# Side-chain swaps in a minibinder against an HTH arsR-type domain-containing protein

The target was an HTH arsR-type domain-containing protein.

Target sequence: MTEDNNRIDLEQDDLDEETLFIVSQTFKALSEPTRIRILHLLSEKEHSVNEIGEKLSLLQTTVSHQLRFLKNLRLVKYRREGTTLFYSHDDEHVMNILKQTINHARHH

Starting binder sequence: SPEEYAGLSLEEAVKEFERRFLERVKRRARELGKKRLTNREILEVMLEALREALGAEDVAVFEKEASKAPSIAYYIRLLATFFAFTVLLKKQQ

Predicted structure:
């Protein structure tokens, strides 16, 4: 009577678990200061991997790993120009949040 | 309140905020008599958690942006980013 309904209900619970899992993964990504500093740098304009490494004093392999992780979370995107990848924030909503955060931090 | 986070490292602040956010999700589900929340209900819980952590002034501008986002799940991730970024920038002051 109730067992099949309970299993059906458990399968439907996966929807909010998927959202909460993605949120948890995002929080893990954001607890690392290097990733936040990369996002801060990209709030102004796009940069190549080499430029990010130079500005933040990081190895390019470290920068590449961090950017791949941020891209998988849809926080950054890239475009290709020749053999060089240029990274930027993913869309206007990411940019707006980063700029508003900078404004609030400077005035509070 | 913002003061509760002021003495924490970025990692500690993010973990504590996540803990409080998830606790709010569970509490809201119990209040509504549901096993799970919709993405819109999760968004509402995230906005409540942000107002508690950072103050209503810091969050009000983003409540309007939520209605314009391409997906609610996507915007929830951006709000998590906002919290972490705010913590990092305020620690640099």
């Amino acid at each position: 009577m109730t067992e099949d309904n309970n299993r059906i209900d458990l399968e439907q619970d996966d929807l909010d678990e998927e959202t909460l899992f993605i949120v948890s993964q995002t929080f893990k990504a954001l607890s690392e200061p290097t990733r936040i500093r990369i996002l801060h740098l990209l709030s102004e304009k796009e940069h190549s991997v080499n430029e990010i490494g130079e500005k933040l004093s990081l190895l390019q392999t470290t920068v590449s790993h961090q950017l791949r992780f941020l891209k998988n979370l849809r926080l950054v995107k890239y475009r290709r120009e020749g053999t060089t990848l240029f990274y930027s924030h993913d869309d206007e909503h990411v940019m707006n949040i980063l700029k508003q955060t900078i404004n609030h931090a400077r005035h509070h | 309140s913002p003061e509760e986070y002021a003495g924490l490292s970025l990692e500690e602040a993010v973990k504590e905020f996540e803990r409080r956010f998830l606790e709010r999700v569970k509490r809201r589900a119990r209040e509504l008599g549901k096993k799970r929340l919709t993405n819109r209900e999760i968004l509402e819980v995230m906005l409540e958690a942000l107002r508690e952590a950072l103050g209503a002034e810091d969050v009000a501008v983003f409540e309007k942006e939520a209605s314009k986002a391409p997906s609610i799940a996507y915007y929830i991730r951006l709000l998590a980013t906002f919290f972490a970024f705010t913590v990092l920038l305020k620690k640099q002051q």

All structures and binding effects described here were computed, and none was measured.

## L89A

The L89A swap was predicted to leave binding about the same. In binder helix 5, Leu89 had packed against target Thr101, Ile102 and Ala105, whereas alanine only grazed Ile102. The larger side chain apparently gave little net benefit in this setting, and the starting design remained the parent sequence.

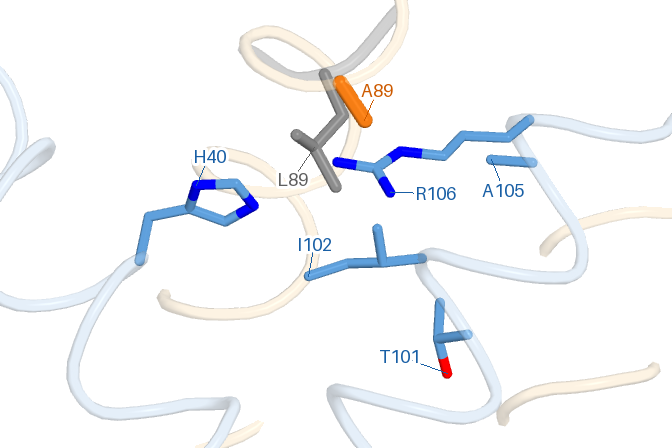
L89A beside target Thr101, Ile102 and Ala105, with the old side chain in gray, the new one in orange and target residues in blue. In every panel, a dashed line is a polar contact in that particular model; a bond that most other predictions lack is treated as absent in the text.

## F21K

In the model, F21K rendered the binder far less sticky toward the target. Phe21, in binder helix 2, had rested on target Val23, and the mutant could not be placed reliably. Putting a charge against this nonpolar surface was a likely cause of the loss. The swap was dropped.

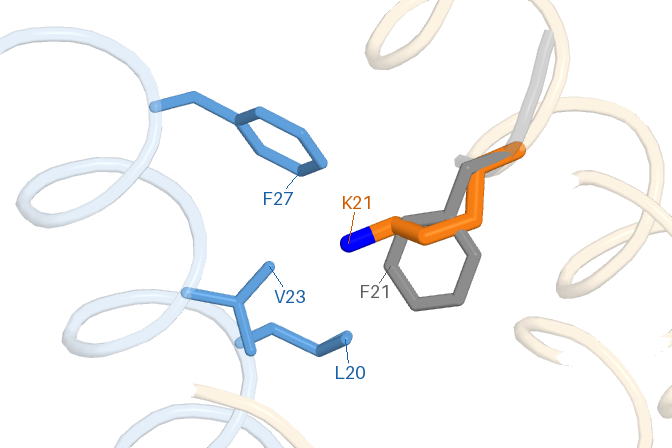
F21K laid onto the parent's pose, near target Leu20, Val23 and Phe27.

## A84W

The predicted affinity of A84W trailed that of the parent sequence. Ala84, in binder helix 5, had sat against target Leu30. No dependable binding arrangement emerged with tryptophan, which suggested that its bulky rings did not fit where a methyl group had. Alanine was kept.

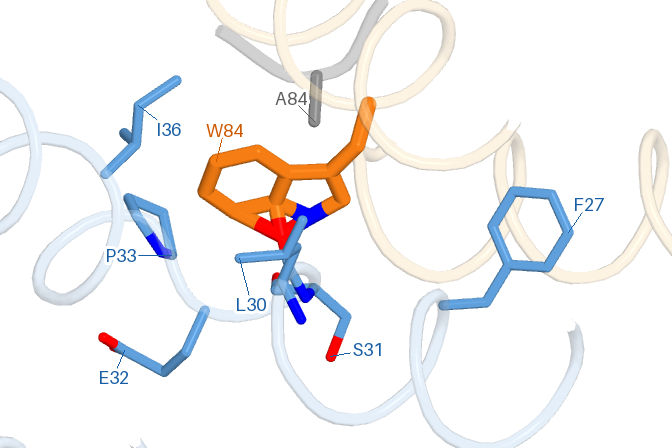
A84W among target Phe27, Leu30, Pro33 and Ile36.

## E65T

E65T probably made no real difference to affinity, according to the prediction. Glu65, in binder helix 4, had formed a hydrogen bond with target His93, while the shorter threonine only brushed target Ile97. That bond appeared dispensable, and the parent sequence was unchanged.

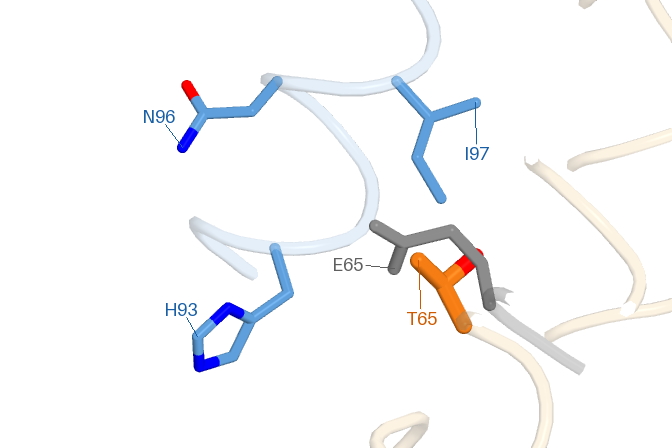
E65T with target His93, Asn96 and Ile97.

## T81K

With T81K introduced, binding was expected to stay about the same. Thr81, in binder helix 5, had scarcely reached target Leu30 and Leu75, and the longer lysine packed against both. However, binder Leu78 lost its packing on target His93, and binder Phe85 and Leu89 lost theirs on target Thr101, possibly cancelling the gain. The swap was not kept.

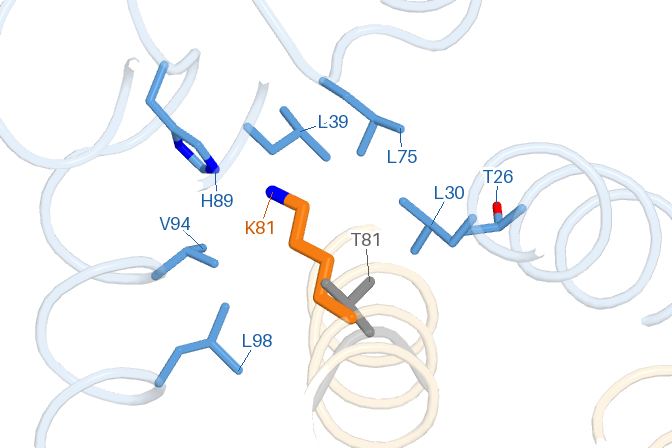
T81K among target Thr26, Leu30, Leu75 and Val94.

## K35H

K35H was predicted to have essentially no effect on binding. Lys35, in a binder loop, had made only glancing contact with target Asp9, and histidine found no steady partner. The pose shifted, with some packing gained and some lost elsewhere, but the position itself appeared peripheral. Lysine was retained.

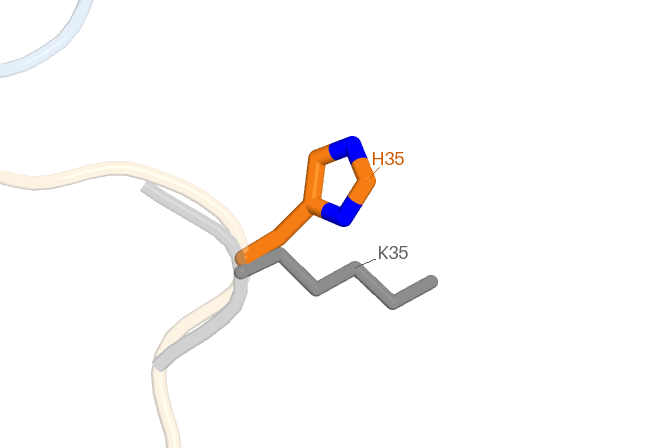
K35H with the old binder laid onto the new pose and no target residue close enough to draw.

## F21V

F21V made the modelled binder less sticky toward the target. The helix 2 ring that had lain against target Val23 was gone, and the mutant had no reliable pose. Valine was less damaging than lysine had been, but nonpolar character alone seemed insufficient without the size or shape of phenylalanine. Binder Phe21 stayed.

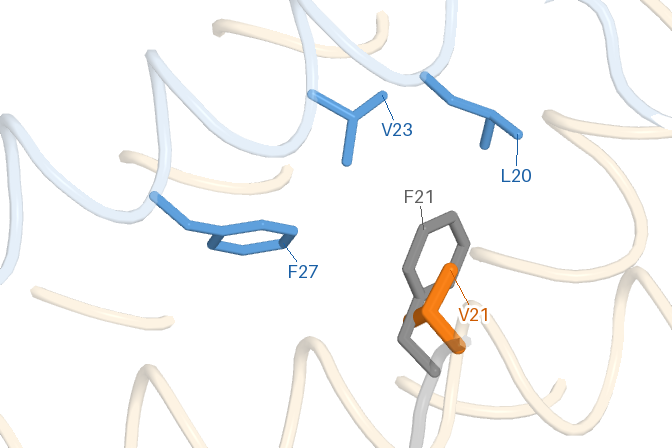
F21V near target Leu20, Val23 and Phe27.

## F82G

The computed affinity of F82G far exceeded that of the parent sequence. Phe82, in binder helix 5, had packed against target Ile97 and Thr101, whereas glycine hardly touched Ile97. New packing joined binder Ile42 to target Asp16, binder Val61 to target His104, and binder Thr81 to target Val94. Binder Arg77 also no longer lay close to the like charge of target Arg74, although some packing on target His40 and Ala105 was lost.

Glycine usually destabilizes a helix, so the gain suggested that the ring had crowded the interface and kept other residues from settling. This mutant became the parent sequence.

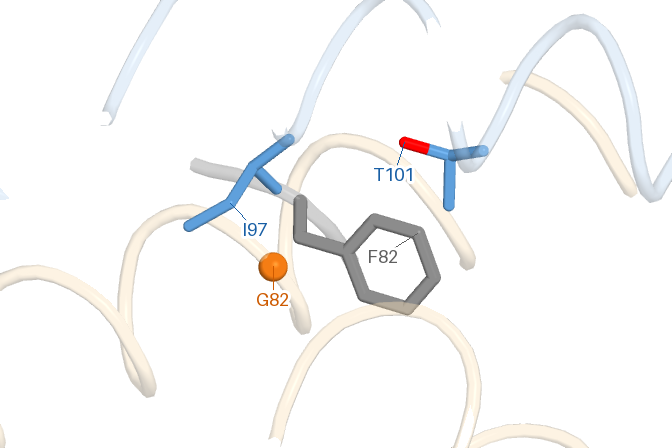
F82G opposite target Ile97 and Thr101.

## G82E

The prediction for G82E pointed to a large loss in affinity. Binder Gly82 had only skimmed target Ile97, and with glutamate the complex could not be modelled with confidence. Together with the phenylalanine result, this implied a tight, largely nonpolar site that suited neither bulk nor a buried charge. Glycine was kept.

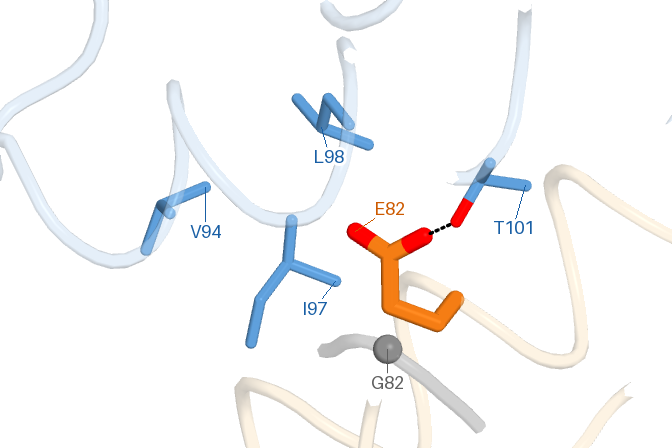
G82E among target Val94, Ile97, Leu98 and Thr101.

## N39M

Introducing N39M was expected to leave binding roughly unchanged. Asn39, in binder helix 3, had hydrogen-bonded to target Thr19, and methionine instead lay against target Ile8. The pose shifted and shed some packing on target Asp16, Ser31 and Pro33. The new nonpolar contact seemed only to offset these losses, and the swap was not carried forward.

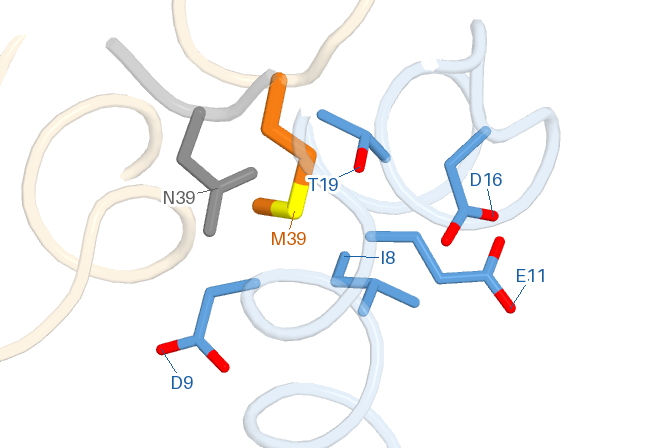
N39M near target Ile8, Asp16 and Thr19.

## V61Q

V61Q was predicted neither to enhance nor to reduce binding appreciably. Val61, in binder helix 4, had nestled against target Gln100, Thr101 and His104, while the more polar glutamine only grazed Gln100. A new salt bridge between binder Glu18 and target Lys28 may have compensated for this and other lost contacts. Valine remained.

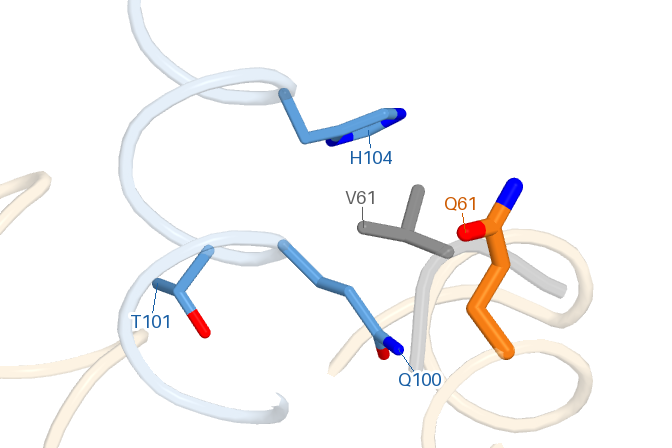
V61Q beside target Gln100, Thr101 and His104.

## K34R

K34R left the modelled binder no more or less sticky. Lys34, in a binder loop, had lightly touched target Ile8, and arginine held no steady contact. The swap preserved the positive charge at a position that was hardly engaged, and it was not adopted.

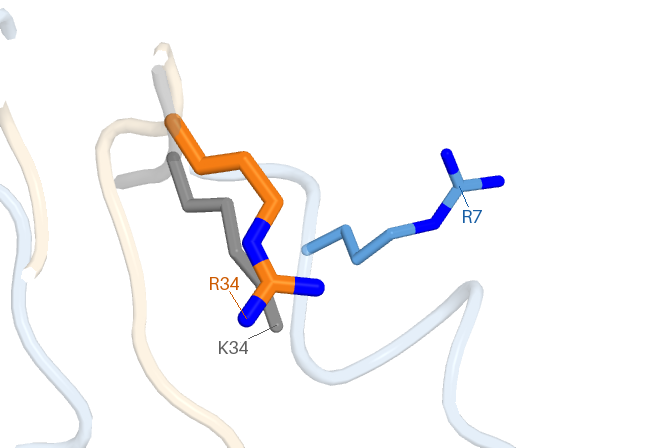
K34R near target Arg7, with the old binder laid onto the new pose.

## D58E

The predicted affinity of D58E roughly equalled that of the parent sequence. Asp58, in binder helix 4, had hydrogen-bonded to target His104, while glutamate, one methylene longer, made only marginal contact with it. As at binder position 65, a bond to histidine seemed to count for little. Aspartate was retained.

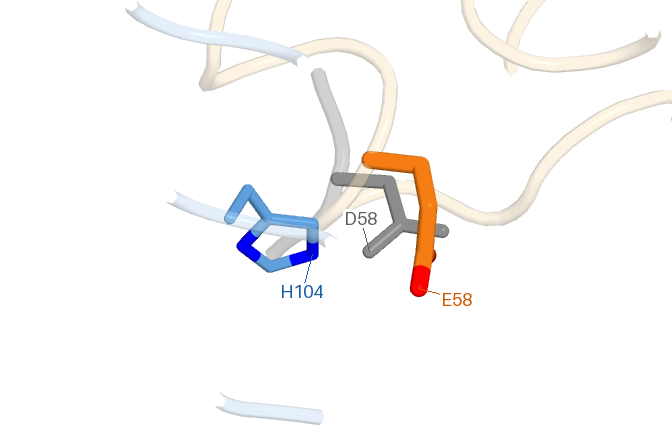
D58E beside target His104.

## L78I

For L78I, the computed result was a probable loss in affinity. Leu78, in binder helix 5, had packed against target His93, Val94 and Ile97, and isoleucine gave up Val94. Elsewhere, binder Val61 lost target His104 and binder Phe85 lost target Ile97, though binder Tyr75 gained target Ile8. Because the two side chains are isomers, branching nearer the backbone plausibly spoiled the fit. Leucine was kept.

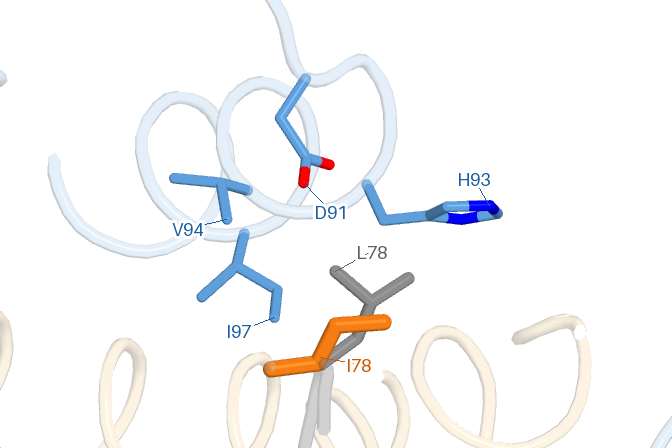
L78I among target Asp91, His93, Val94 and Ile97.

## L89A in the F82G background

When L89A was introduced into the parent sequence carrying F82G, binding was predicted to improve greatly. In binder helix 5, Leu89 had contacted target Thr101 and Ile102, and alanine still packed against Ile102. Binder Leu10 and Glu11 gained packing on target Glu32 and Ser31, respectively, and binder Arg36 moved from target Leu15 to Glu17. Some helix 5 packing on target Thr26 and Val94 was lost.

The same swap had been neutral alongside binder Phe82, so its benefit depended on F82G. One interpretation was that leucine became the obstacle to a better fit only once the ring was gone. This mutant became the parent sequence.

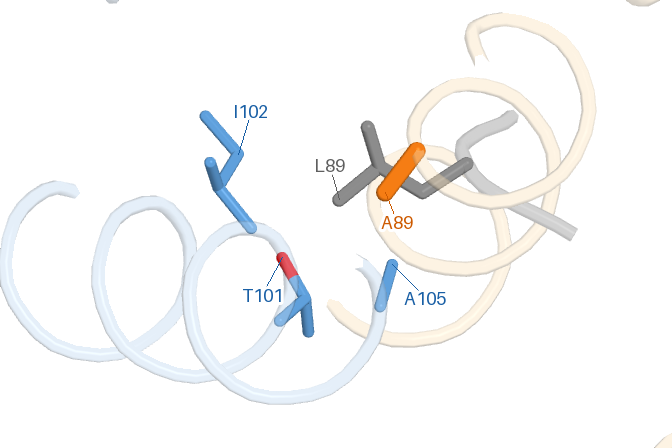
L89A beside target Thr101, Ile102 and Ala105.

## Q93N

Q93N was predicted to reduce binding. Gln93, at the binder's C-terminus, had rested on target Ala105, whereas asparagine made no lasting contact. The hydrogen bond from binder Arg77 to target Thr26 also disappeared. Both side chains end in an amide, so the extra reach of glutamine probably mattered, and it was retained.

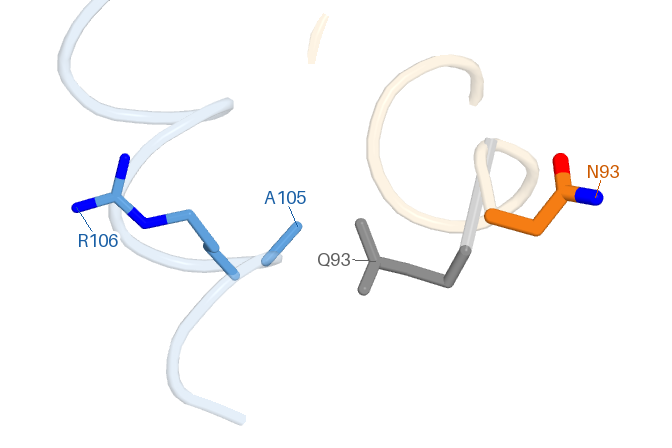
Q93N near target Ala105 and Arg106.

## N39K

In the model, N39K left the binder about as sticky as before. In helix 3, it exchanged the hydrogen bond to target Thr19 for packing and a salt bridge with target Asp16. Asparagine, methionine and lysine had each found a different partner with similar results, suggesting a tolerant position. The parent sequence was unchanged.

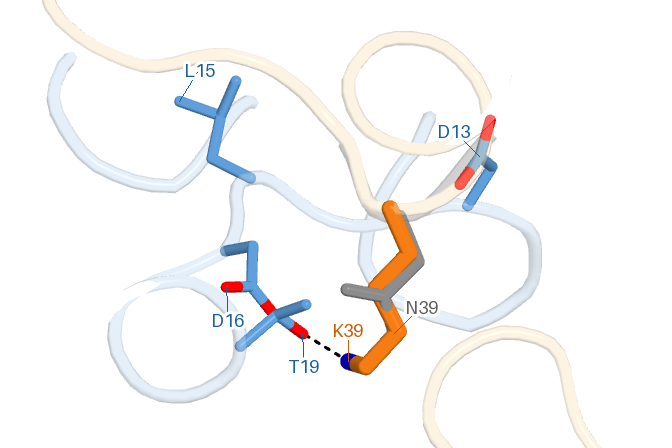
N39K near target Asp13, Asp16 and Thr19.

## L88F

The affinity predicted for L88F exceeded that of the parent sequence. Leu88, in binder helix 5, had packed against target Pro33 and Ile36. Phenylalanine kept both and also reached target Arg37, while binder Lys68 gained packing on target His93. The broader ring probably covered this patch more fully, and aromatic faces generally pair well with arginine. The swap was carried forward.

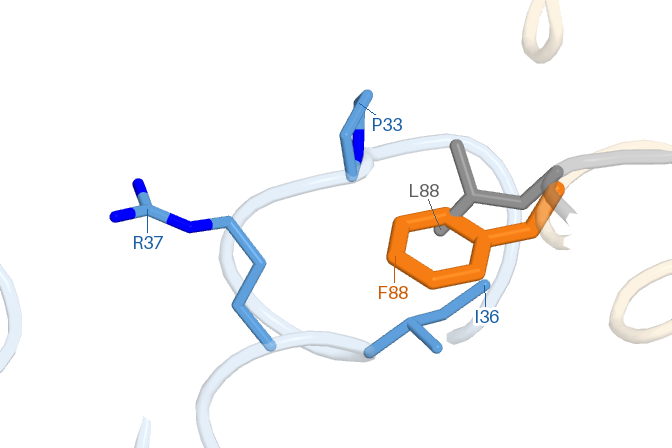
L88F against target Pro33, Ile36 and Arg37.

## P70T

P70T probably made no real difference to predicted affinity. Neither proline nor threonine at this binder loop position held a steady contact with the target, and any added backbone flexibility had no evident effect. Proline was kept.

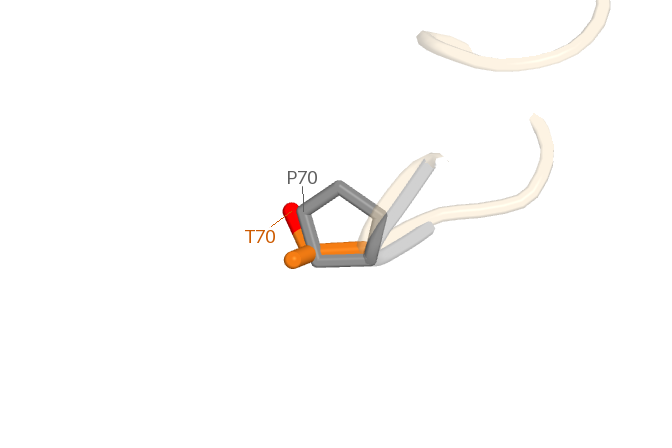
P70T with the old binder laid onto the new pose and no target residue within drawing range.

## F82G, L88F and L89A together

The best design overall carried F82G, L88F and L89A, all in helix 5. It was predicted to bind far better than the starting design, and its interface was modelled with confidence.

Final binder sequence: SPEEYAGLSLEEAVKEFERRFLERVKRRARELGKKRLTNREILEVMLEALREALGAEDVAVFEKEASKAPSIAYYIRLLATGFAFTVFAKKQQ

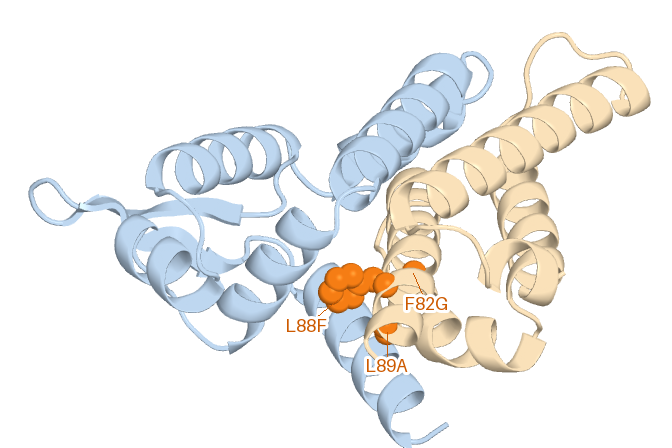
The whole final complex, with the target in pale blue, the binder in pale orange and the side chains changed by F82G, L88F and L89A as orange spheres.

## What the predictions favored

The predictions favored a closely fitted, mostly nonpolar face on binder helix 5. In the final model, binder Leu78 lay against target His93, Val94 and Ile97, and it was preferred to isoleucine. Binder Phe85, which was never varied, spanned a patch including target Leu30, Ile36 and Leu98. Small residues were favored at binder positions 82 (glycine), 84 (alanine) and, once Gly82 was present, 89 (alanine). An aromatic ring helped at binder position 88, facing target Pro33, Ile36 and Arg37.

Outside that helix, the models favored a large nonpolar ring at binder position 21, near target Leu20 and Val23, and the reach of binder Gln93 toward target Ala105. Binder Val14, Phe17 and Glu18 covered target Phe27 but went untested. Swaps at binder positions 34, 35, 39, 58, 61, 65, 70 and 81 changed little, even when hydrogen bonds or salt bridges came or went. For predicted binding, the choices to avoid in the binder were charge at 21 or 82, bulk at 82 or 84, branching near the backbone at 78, and shorter side chains at 21 or 93.